The target was the SWIM-type domain-containing protein from Anaerolinea.

Target sequence: MTMNVRGFIGSEAAKRRERMLDAVKKDCFQIQSRQFYRGEGKTITLWEVWSSHTHRRYPRLYVVSRVEAQGRIAFGCTCPDFESNGQWFPCKHILFVQQGG

Starting minibinder sequence: MTKKEEFKKAAREFAKLAKERGVDPKKVRFMVMEPDEDEGEVLDWDGFVEFLADIFEGDDDESFSGFSPGSPAFQKFLQDFLDLLEAALASA

Structure prediction before any mutation:
């Protein structure tokens, strides 16, 4: 059975959601800070996220960003997964903050 | 000067300050998602600046906009973002 491009993208996104859920279960994420920058109908949010999920001995600090305006949303993260694969998939850190982090 | 040109000026200053702190602004990336789409578009810093300029282009609320390039809120965002990017770099 051959998976099309849309099916491949959906599968990879699901894997990252599963990795995010695993990291939450293992208590690997800690939000160091969260700051909001608001205009009328416009919000930028910055998170500092400590993660011990990939680097067990040396937790890493990642910056997650979100811009919300006019029904559109942009996300960013400084982690290697987003740097390499963000054109197709949100990383687990973005998924973490989206669920309420 | 248009808001697009104002944002581009702010983006150049941000890139200069980032380089002085050892932060590579070209590694800053964003994914833009529309509500009813299942894939996004990734922007580098220049593309993100264009995105901001586009979503704020029709903003004629001069006294209420917190995101004009010269506004205290946007300048604070830029300063905080630089501090956080530097801290993230140091953690690697």
């Amino acid at each position: 059975m051959t998976m099309n491009v849309r099916g491949f993208i959906g599968s990879e996104a699901a894997k990252r959601r599963e990795r995010m859920l695993d990291a939450v279960k293992k208590d690997c994420f800690q939000i160091q800070s969260r700051q909001f920058y608001r205009g009328e109908g416009k919000t930028i949010t910055l998170w500092e996220v400590w993660s011990s999920h990939t680097h067990r001995r040396y937790p890493r600090l990642y910056v997650v960003s979100r811009v919300e305006a006019q029904g559109r949303i942009a996300f960013g993260c400084t982690c290697p997964d987003f740097e390499s694969n963000g054109q197709w998939f949100p990383c687990k850190h973005i998924l973490f903050v989206q669920q309420g982090g | 000067m248009t808001k697009k040109e104002e944002f581009k000026k702010a983006a150049r200053e941000f890139a200069k300050l980032a380089k002085e702190r050892g932060v590579d602004p070209k590694k800053v990336r964003f994914m833009v998602m529309e509500p009813d789409e299942d894939e996004g578009e990734v922007l580098d810093w220049d593309g993100f600046v264009e995105f901001l300029a586009d979503i704020f282009e029709g903003d004629d609320d001069e006294s209420f906009s917190g995101f004009s390039p010269g506004s205290p809120a946007f300048q604070k965002f830029l300063q905080d973002f630089l501090d956080l990017l530097e801290a993230a770099l140091a953690s690697a």

All structures and changes in binding were computed rather than measured, and reflect how a predictive model judged each variant's interface.

The predicted effect of F51Q/F64L/F67Y/A92G on affinity was strongly detrimental relative to the starting design, and no reliable complex emerged. Binder Phe51 had rested against target Val67, Arg72 and Ala74, and binder Phe67 against a surface including target Tyr37 and Ile44. Added polarity may have suited these patches poorly, although no change was isolated.

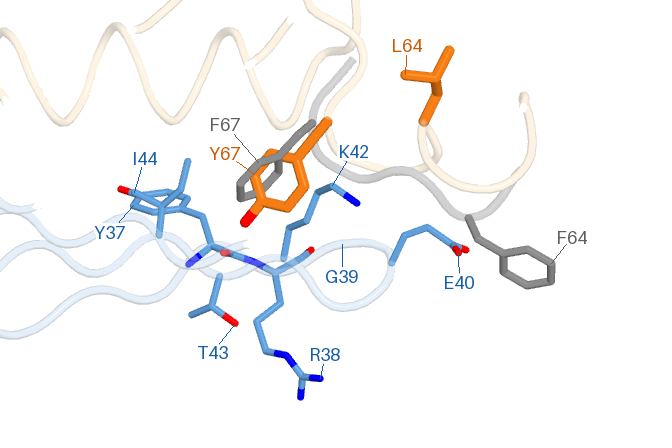
F67Y and F64L near target Tyr37, Gly39, Glu40 and Ile44, with old side chains in gray, new ones in orange and target residues in blue. These views use one predicted model apiece and draw its polar contacts as dashes; some don't hold up in repeat predictions, and the text doesn't count them.

With F30D/F67Y/F77L installed, the design was predicted to be a far inferior binder, with no dependable placement. Aspartate put a charge where binder Phe30 had met target Phe75, while leucine removed the ring that had covered target Tyr37, Ile44 and Leu46. Lost hydrophobic packing was a plausible cause.

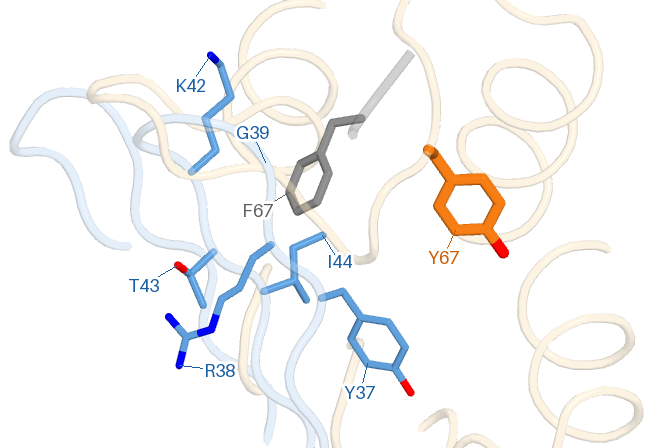
F67Y, overlaid on the earlier pose, near target Tyr37, Lys42 and Ile44.

F51E/D59Q/D80Y/A92F was expected to weaken binding greatly. Binder Asp59 had formed a salt bridge with target Lys42, which neutral glutamine could not reproduce, and binder Asp80 had hydrogen-bonded to target Tyr37. Replacing these, or the ring of binder Phe51, might explain why the complex became uncertain.

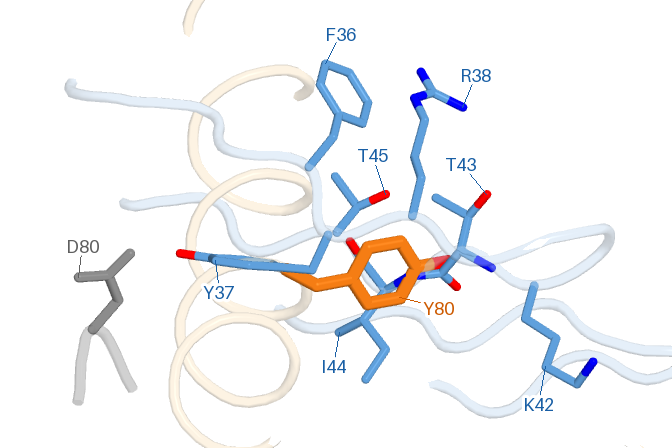
D80Y, overlaid on the earlier pose, near target Tyr37 and Ile44.

The computed effect of L52A/D80E/A88K on affinity was severely detrimental, leaving the new contacts unknown. Binder Leu52 had only grazed target Val67, as binder Ala88 had target Leu61, Val63 and Thr78. Lysine may have fitted badly there, or the longer glutamate may have displaced the hydrogen bond to target Tyr37.

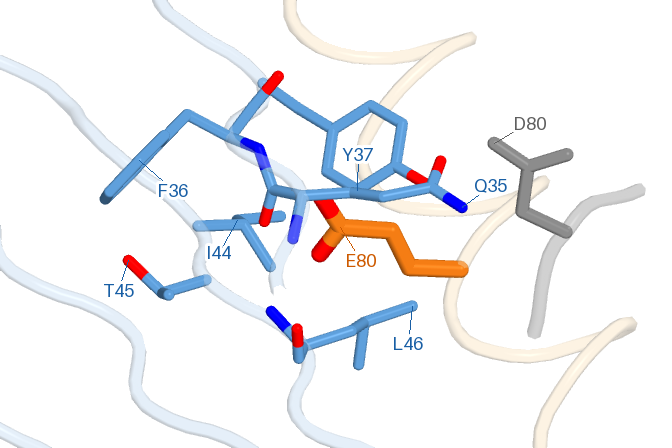
D80E, overlaid on the earlier pose, near target Tyr37, Ile44 and Leu46.

With M33V/D38E installed, the design was predicted to be a superior binder, and it became the best design so far. Binder Val33 kept the backbone hydrogen bond to target Ile73 and added packing against target Phe75, while binder Glu38 preserved the salt bridge to target Arg6. Valine's branched side chain favors strands, which may have helped, but the changes were not separated.

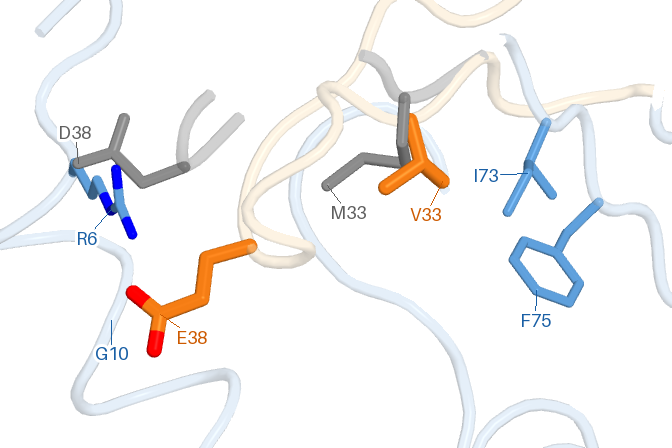
M33V and D38E near target Arg6, Ile73 and Phe75.

F51V/D59Y, made on this new background, was expected to weaken binding sharply, and gave no settled arrangement. Valine probably could not span target Val67, Arg72 and Ala74 as phenylalanine had, and tyrosine lacked the charge to pair with target Lys42.

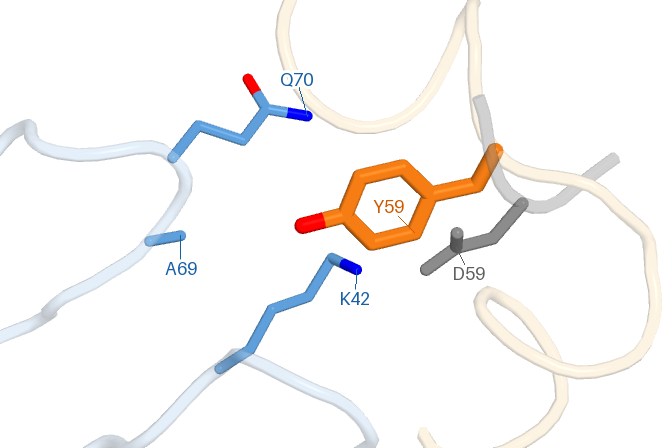
D59Y, overlaid on the earlier pose, near target Lys42, Ala69 and Gln70.

For F30Q/V33L/D59G/F81I, the modelled effect on affinity was highly detrimental. The variant altered binder Phe30 and Val33, both of which had touched target Phe75, removed the acid facing target Lys42, and took the ring away from target Leu46 and Val63. The complex was unresolved, and blame could not be apportioned.

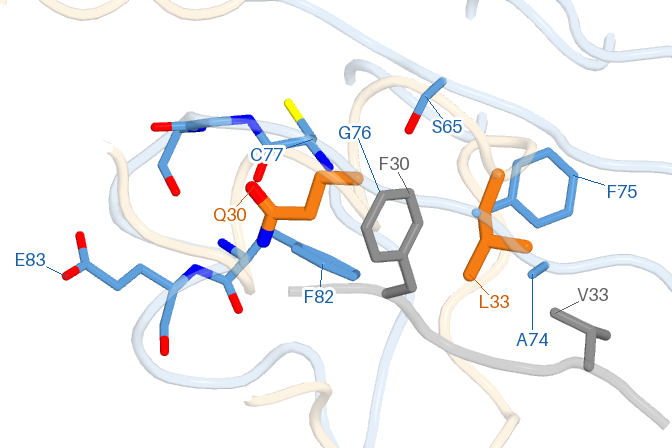
V33L and F30Q, overlaid on the earlier pose, near target Ala74, Phe75 and Gly76.

Carrying S65G/K76R/L84A, the design was predicted to be a much poorer binder and could not be placed reliably. Binder Ser65 had made no lasting contact, Lys76 had lain near target Tyr37, and binder Leu84 had met target Leu46, Glu48 and Val63. Alanine offered less surface and glycine more loop flexibility, but the contacts did not identify a cause.

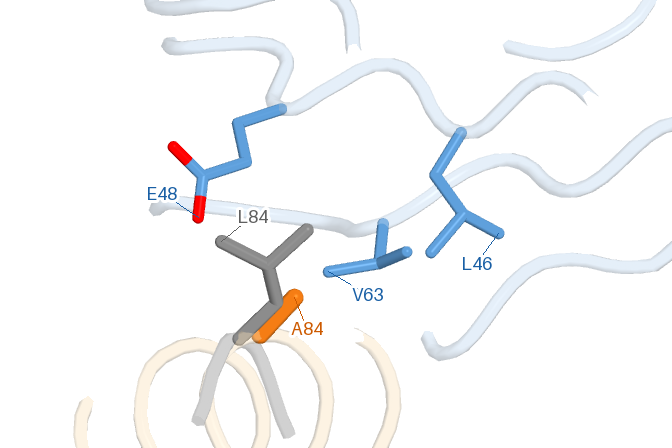
L84A near target Leu46, Glu48 and Val63.

E34D/P35E/L84A was expected to reduce binding greatly, with no trustworthy complex. Neither binder Glu34 nor Pro35 had engaged the target consistently in the best design so far. Losing proline may have loosened their loop, and the part played by the accompanying alanine remained unclear.

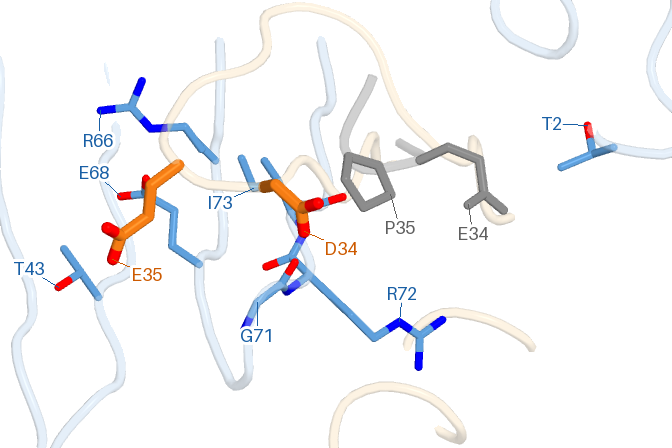
P35E and E34D, overlaid on the earlier pose, near target Gly71, Arg72 and Ile73.

The predicted effect of E39Q/L52P on affinity was strongly unfavorable, and the binding mode became uncertain. Glutamine removed the charge through which binder Glu39 had paired with target Arg6. Proline, which lacks a backbone amide hydrogen, may also have disrupted the binder's second helix.

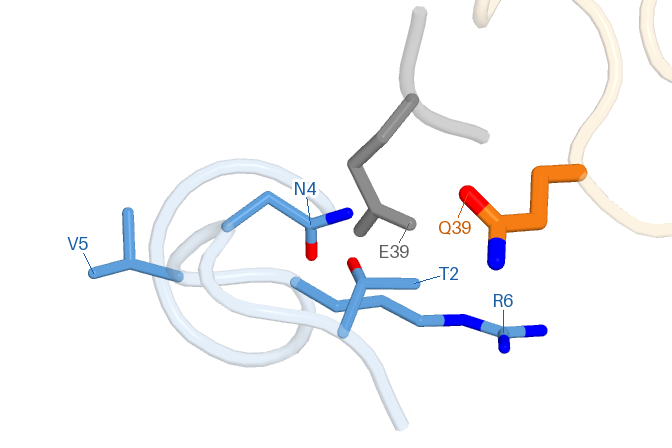
E39Q, overlaid on the earlier pose, near target Val5 and Arg6.

With F30L/E34N/F77V in place, the design was modelled as a far inferior binder without a clear position on the target. The side chains that had faced target Phe75 and the Tyr37, Ile44 and Leu46 patch stayed hydrophobic but lost their rings, suggesting that size and shape mattered there.

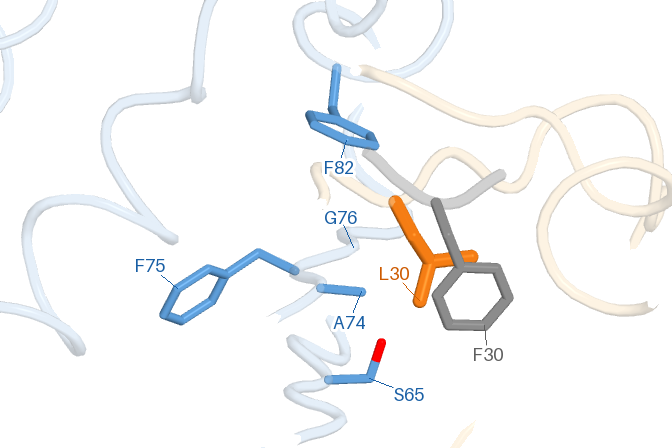
F30L near target Ala74, Phe75 and Gly76.

E38V/F81Y was expected to leave binding about as it was, and was not carried forward. Binder Tyr81 retained the packing against target Leu46 and Val63, whereas binder Val38 lost the salt bridge to target Arg6. Packing against target Arg38, Glu83 and Pro90 also lapsed elsewhere. Unless the changes offset each other, the hydroxyl was tolerated and that salt bridge was dispensable.

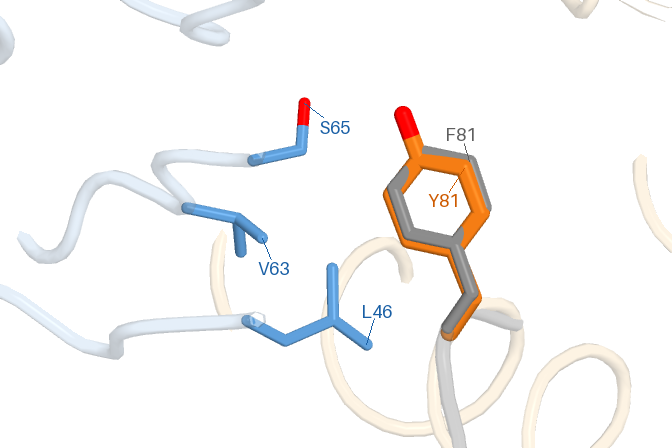
F81Y near target Leu46, Val63 and Ser65.

The computed effect of K27N/V32S/F77Q on affinity was severely detrimental, and no credible complex was obtained. Binder Lys27 had leaned on target Glu83, while binder Val32 had only brushed the target strand. Polar glutamine was probably a poor substitute for phenylalanine against target Tyr37, Ile44 and Leu46, though serine might also have weakened the binder's strand.

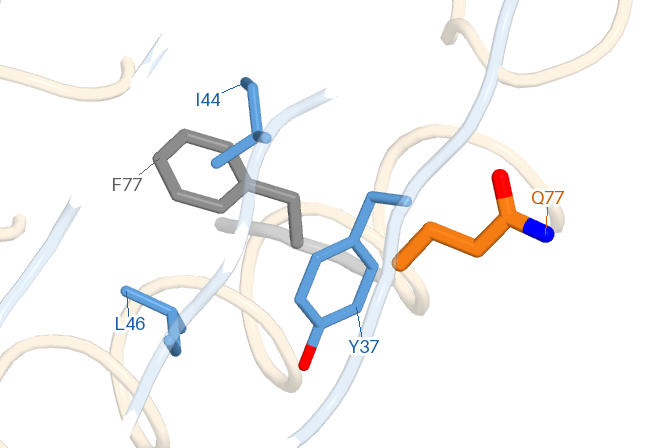
F77Q, overlaid on the earlier pose, near target Tyr37, Ile44 and Leu46.

With R29Y/V32M/F81I installed, the design was predicted to bind far less well, in an undetermined arrangement. Binder Arg29 had contacted target Phe82. Isoleucine may have fitted target Leu46 and Val63 less well than either aromatic residue had, but it was never tested alone.

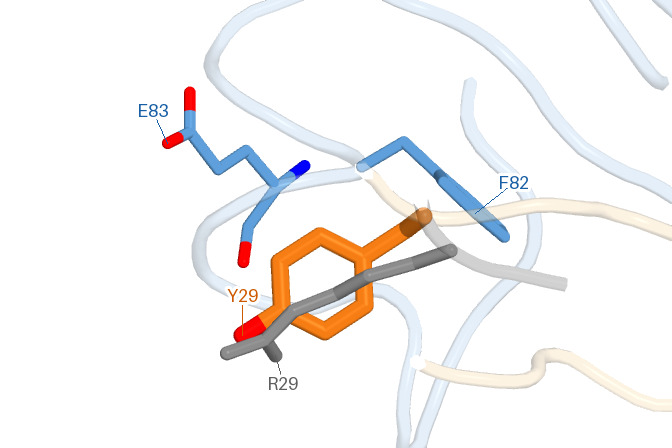
R29Y, overlaid on the earlier pose, near target Phe82 and Glu83.

F51Y/L84V was expected to weaken binding greatly, and yielded no reliable structure despite its conservative chemistry. The added hydroxyl may have been unwelcome beside target Val67 and Ala74. Alternatively, valine, which suits helices poorly, may have disturbed the binder helix facing target Val63.

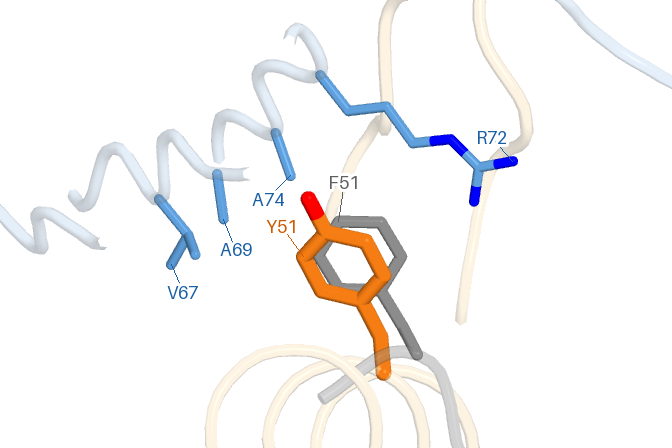
F51Y near target Val67, Ala69, Arg72 and Ala74.

For F51L/I55Y/A92D, the modelled effect on affinity was highly detrimental, leaving the interface undefined. Binder Ile55 had sat against target Ala69, with a backbone hydrogen bond to target Gln70. Bulky tyrosine might have crowded this site, and the neighboring ring of binder Phe51 was again missing.

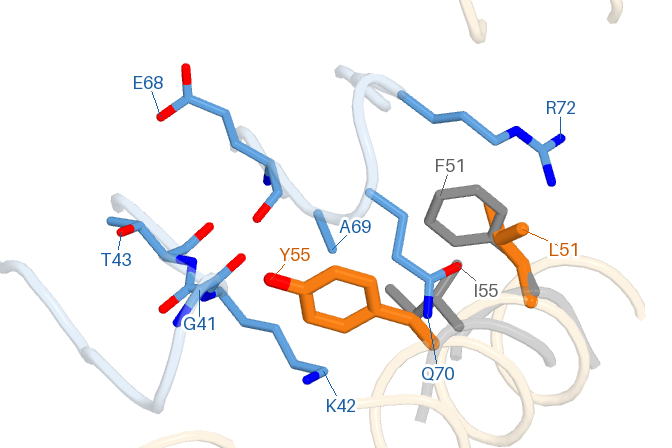
I55Y and F51L, overlaid on the earlier pose, near target Ala69, Gln70 and Arg72.

With E34D/G40P/A73L installed, the design was predicted to be a superior binder and became the best design so far. Each position had previously made little or no contact. Binder Asp34 now met target Arg72, binder Pro40 rested against target Val5 and Trp88, and binder Leu73 reached target Tyr37. Binder Val32 and Val42 also gained packing against target Ala74 and Trp88, respectively. Broader nonpolar contact and a stiffer loop plausibly contributed.

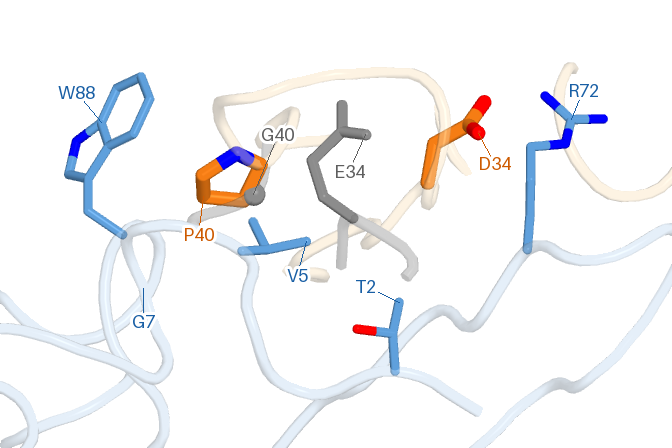
G40P and E34D near target Val5, Arg72 and Trp88.

L85V/S91K was expected to weaken binding greatly relative to that design. Binder Val85, like the leucine before it, only skimmed target Val63 and Thr78. Binder Lys91 still lay against target Trp50 and Leu61 but lost serine's hydrogen bond to the Leu61 backbone, and binder Met31 parted from target Phe8. The short hydroxyl side chain may have anchored the end of the helix.

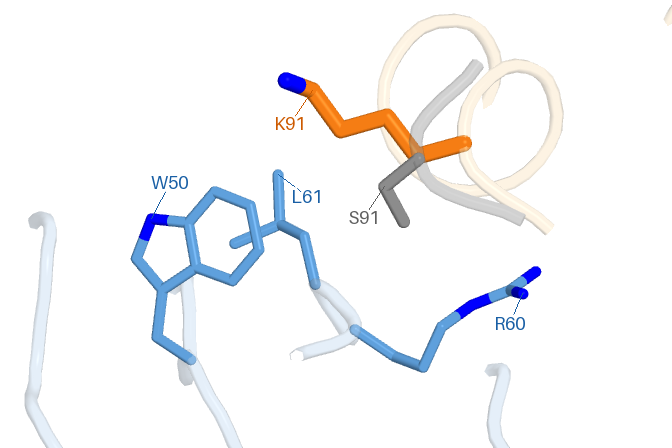
S91K near target Trp50, Arg60 and Leu61.

The predicted effect of V28I/D54E/K76R/L84A on affinity was beneficial, and these changes were kept. Binder Glu54 formed a salt bridge with target Arg72 that the shorter aspartate had not, and binder Arg76 packed against target Tyr37, which lysine had by then only grazed. Binder Ile28 made no lasting contact. Binder Ala84 still met target Glu48 and Val63, although both it and binder Phe77 lost target Leu46. Meanwhile, binder Met31 gained packing against target Phe75, as did binder Leu85 against target Val63. K76R and L84A had both appeared in much poorer variants, so their companions or the background probably decided those outcomes.

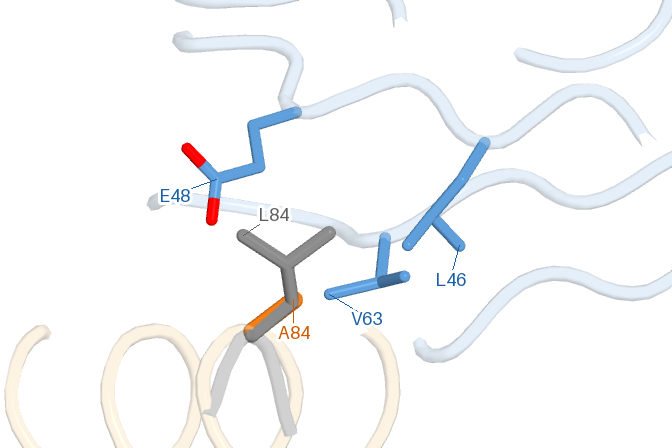
L84A near target Leu46, Glu48 and Val63.

This variant was the best overall and was predicted to bind far better than the starting design, through a confidently modelled interface. It carried V28I/M33V/E34D/D38E/G40P/D54E/A73L/K76R/L84A.

Final sequence: MTKKEEFKKAAREFAKLAKERGVDPKKIRFMVVDPDEEEPEVLDWDGFVEFLAEIFEGDDDESFSGFSPGSPLFQRFLQDFLDALEAALASA

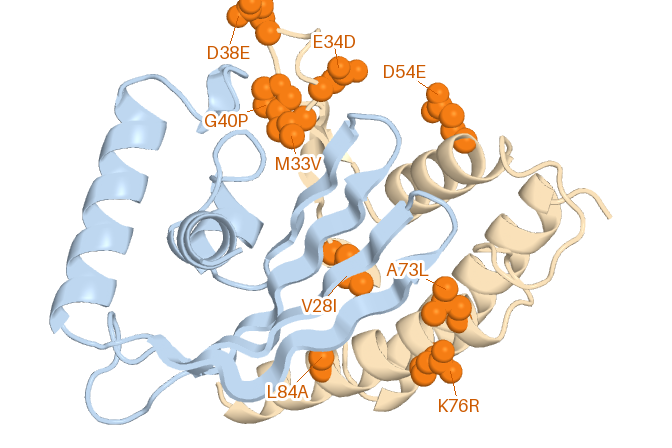
The whole final complex, with the target in pale blue, the binder in pale orange and side chains differing from the start as orange spheres.

Taken together, the predictions favored a binder strand that paired with the backbone of target Ile73 and Phe75, with binder Phe30, Met31 and Val33 gathered around that target ring. They also favored phenylalanine at binder position 51 against target Val67 and Ala74, phenylalanine at 67 and 77 against target Tyr37 and Ile44, and an aromatic residue at 81 against target Leu46 and Val63. Binder Leu73, Arg76 and the hydrogen-bonding Asp80 further enclosed target Tyr37, while binder Pro40 covered target Val5 and Trp88. At the edges, the preferred design placed acids at binder positions 39, 54 and 59 opposite target Arg6, Arg72 and Lys42, respectively, and serine at 91 beside the target Leu61 backbone. Binder positions 38 and 84 allowed some latitude in suitable combinations. The predictions disfavored replacing binder Phe30, Phe51, Phe67 or Phe77, even conservatively, as well as neutralizing Glu39 or Asp59, putting proline in the second helix, or exchanging Ser91 for lysine, although each of these lessons was inferred from changes made in combination.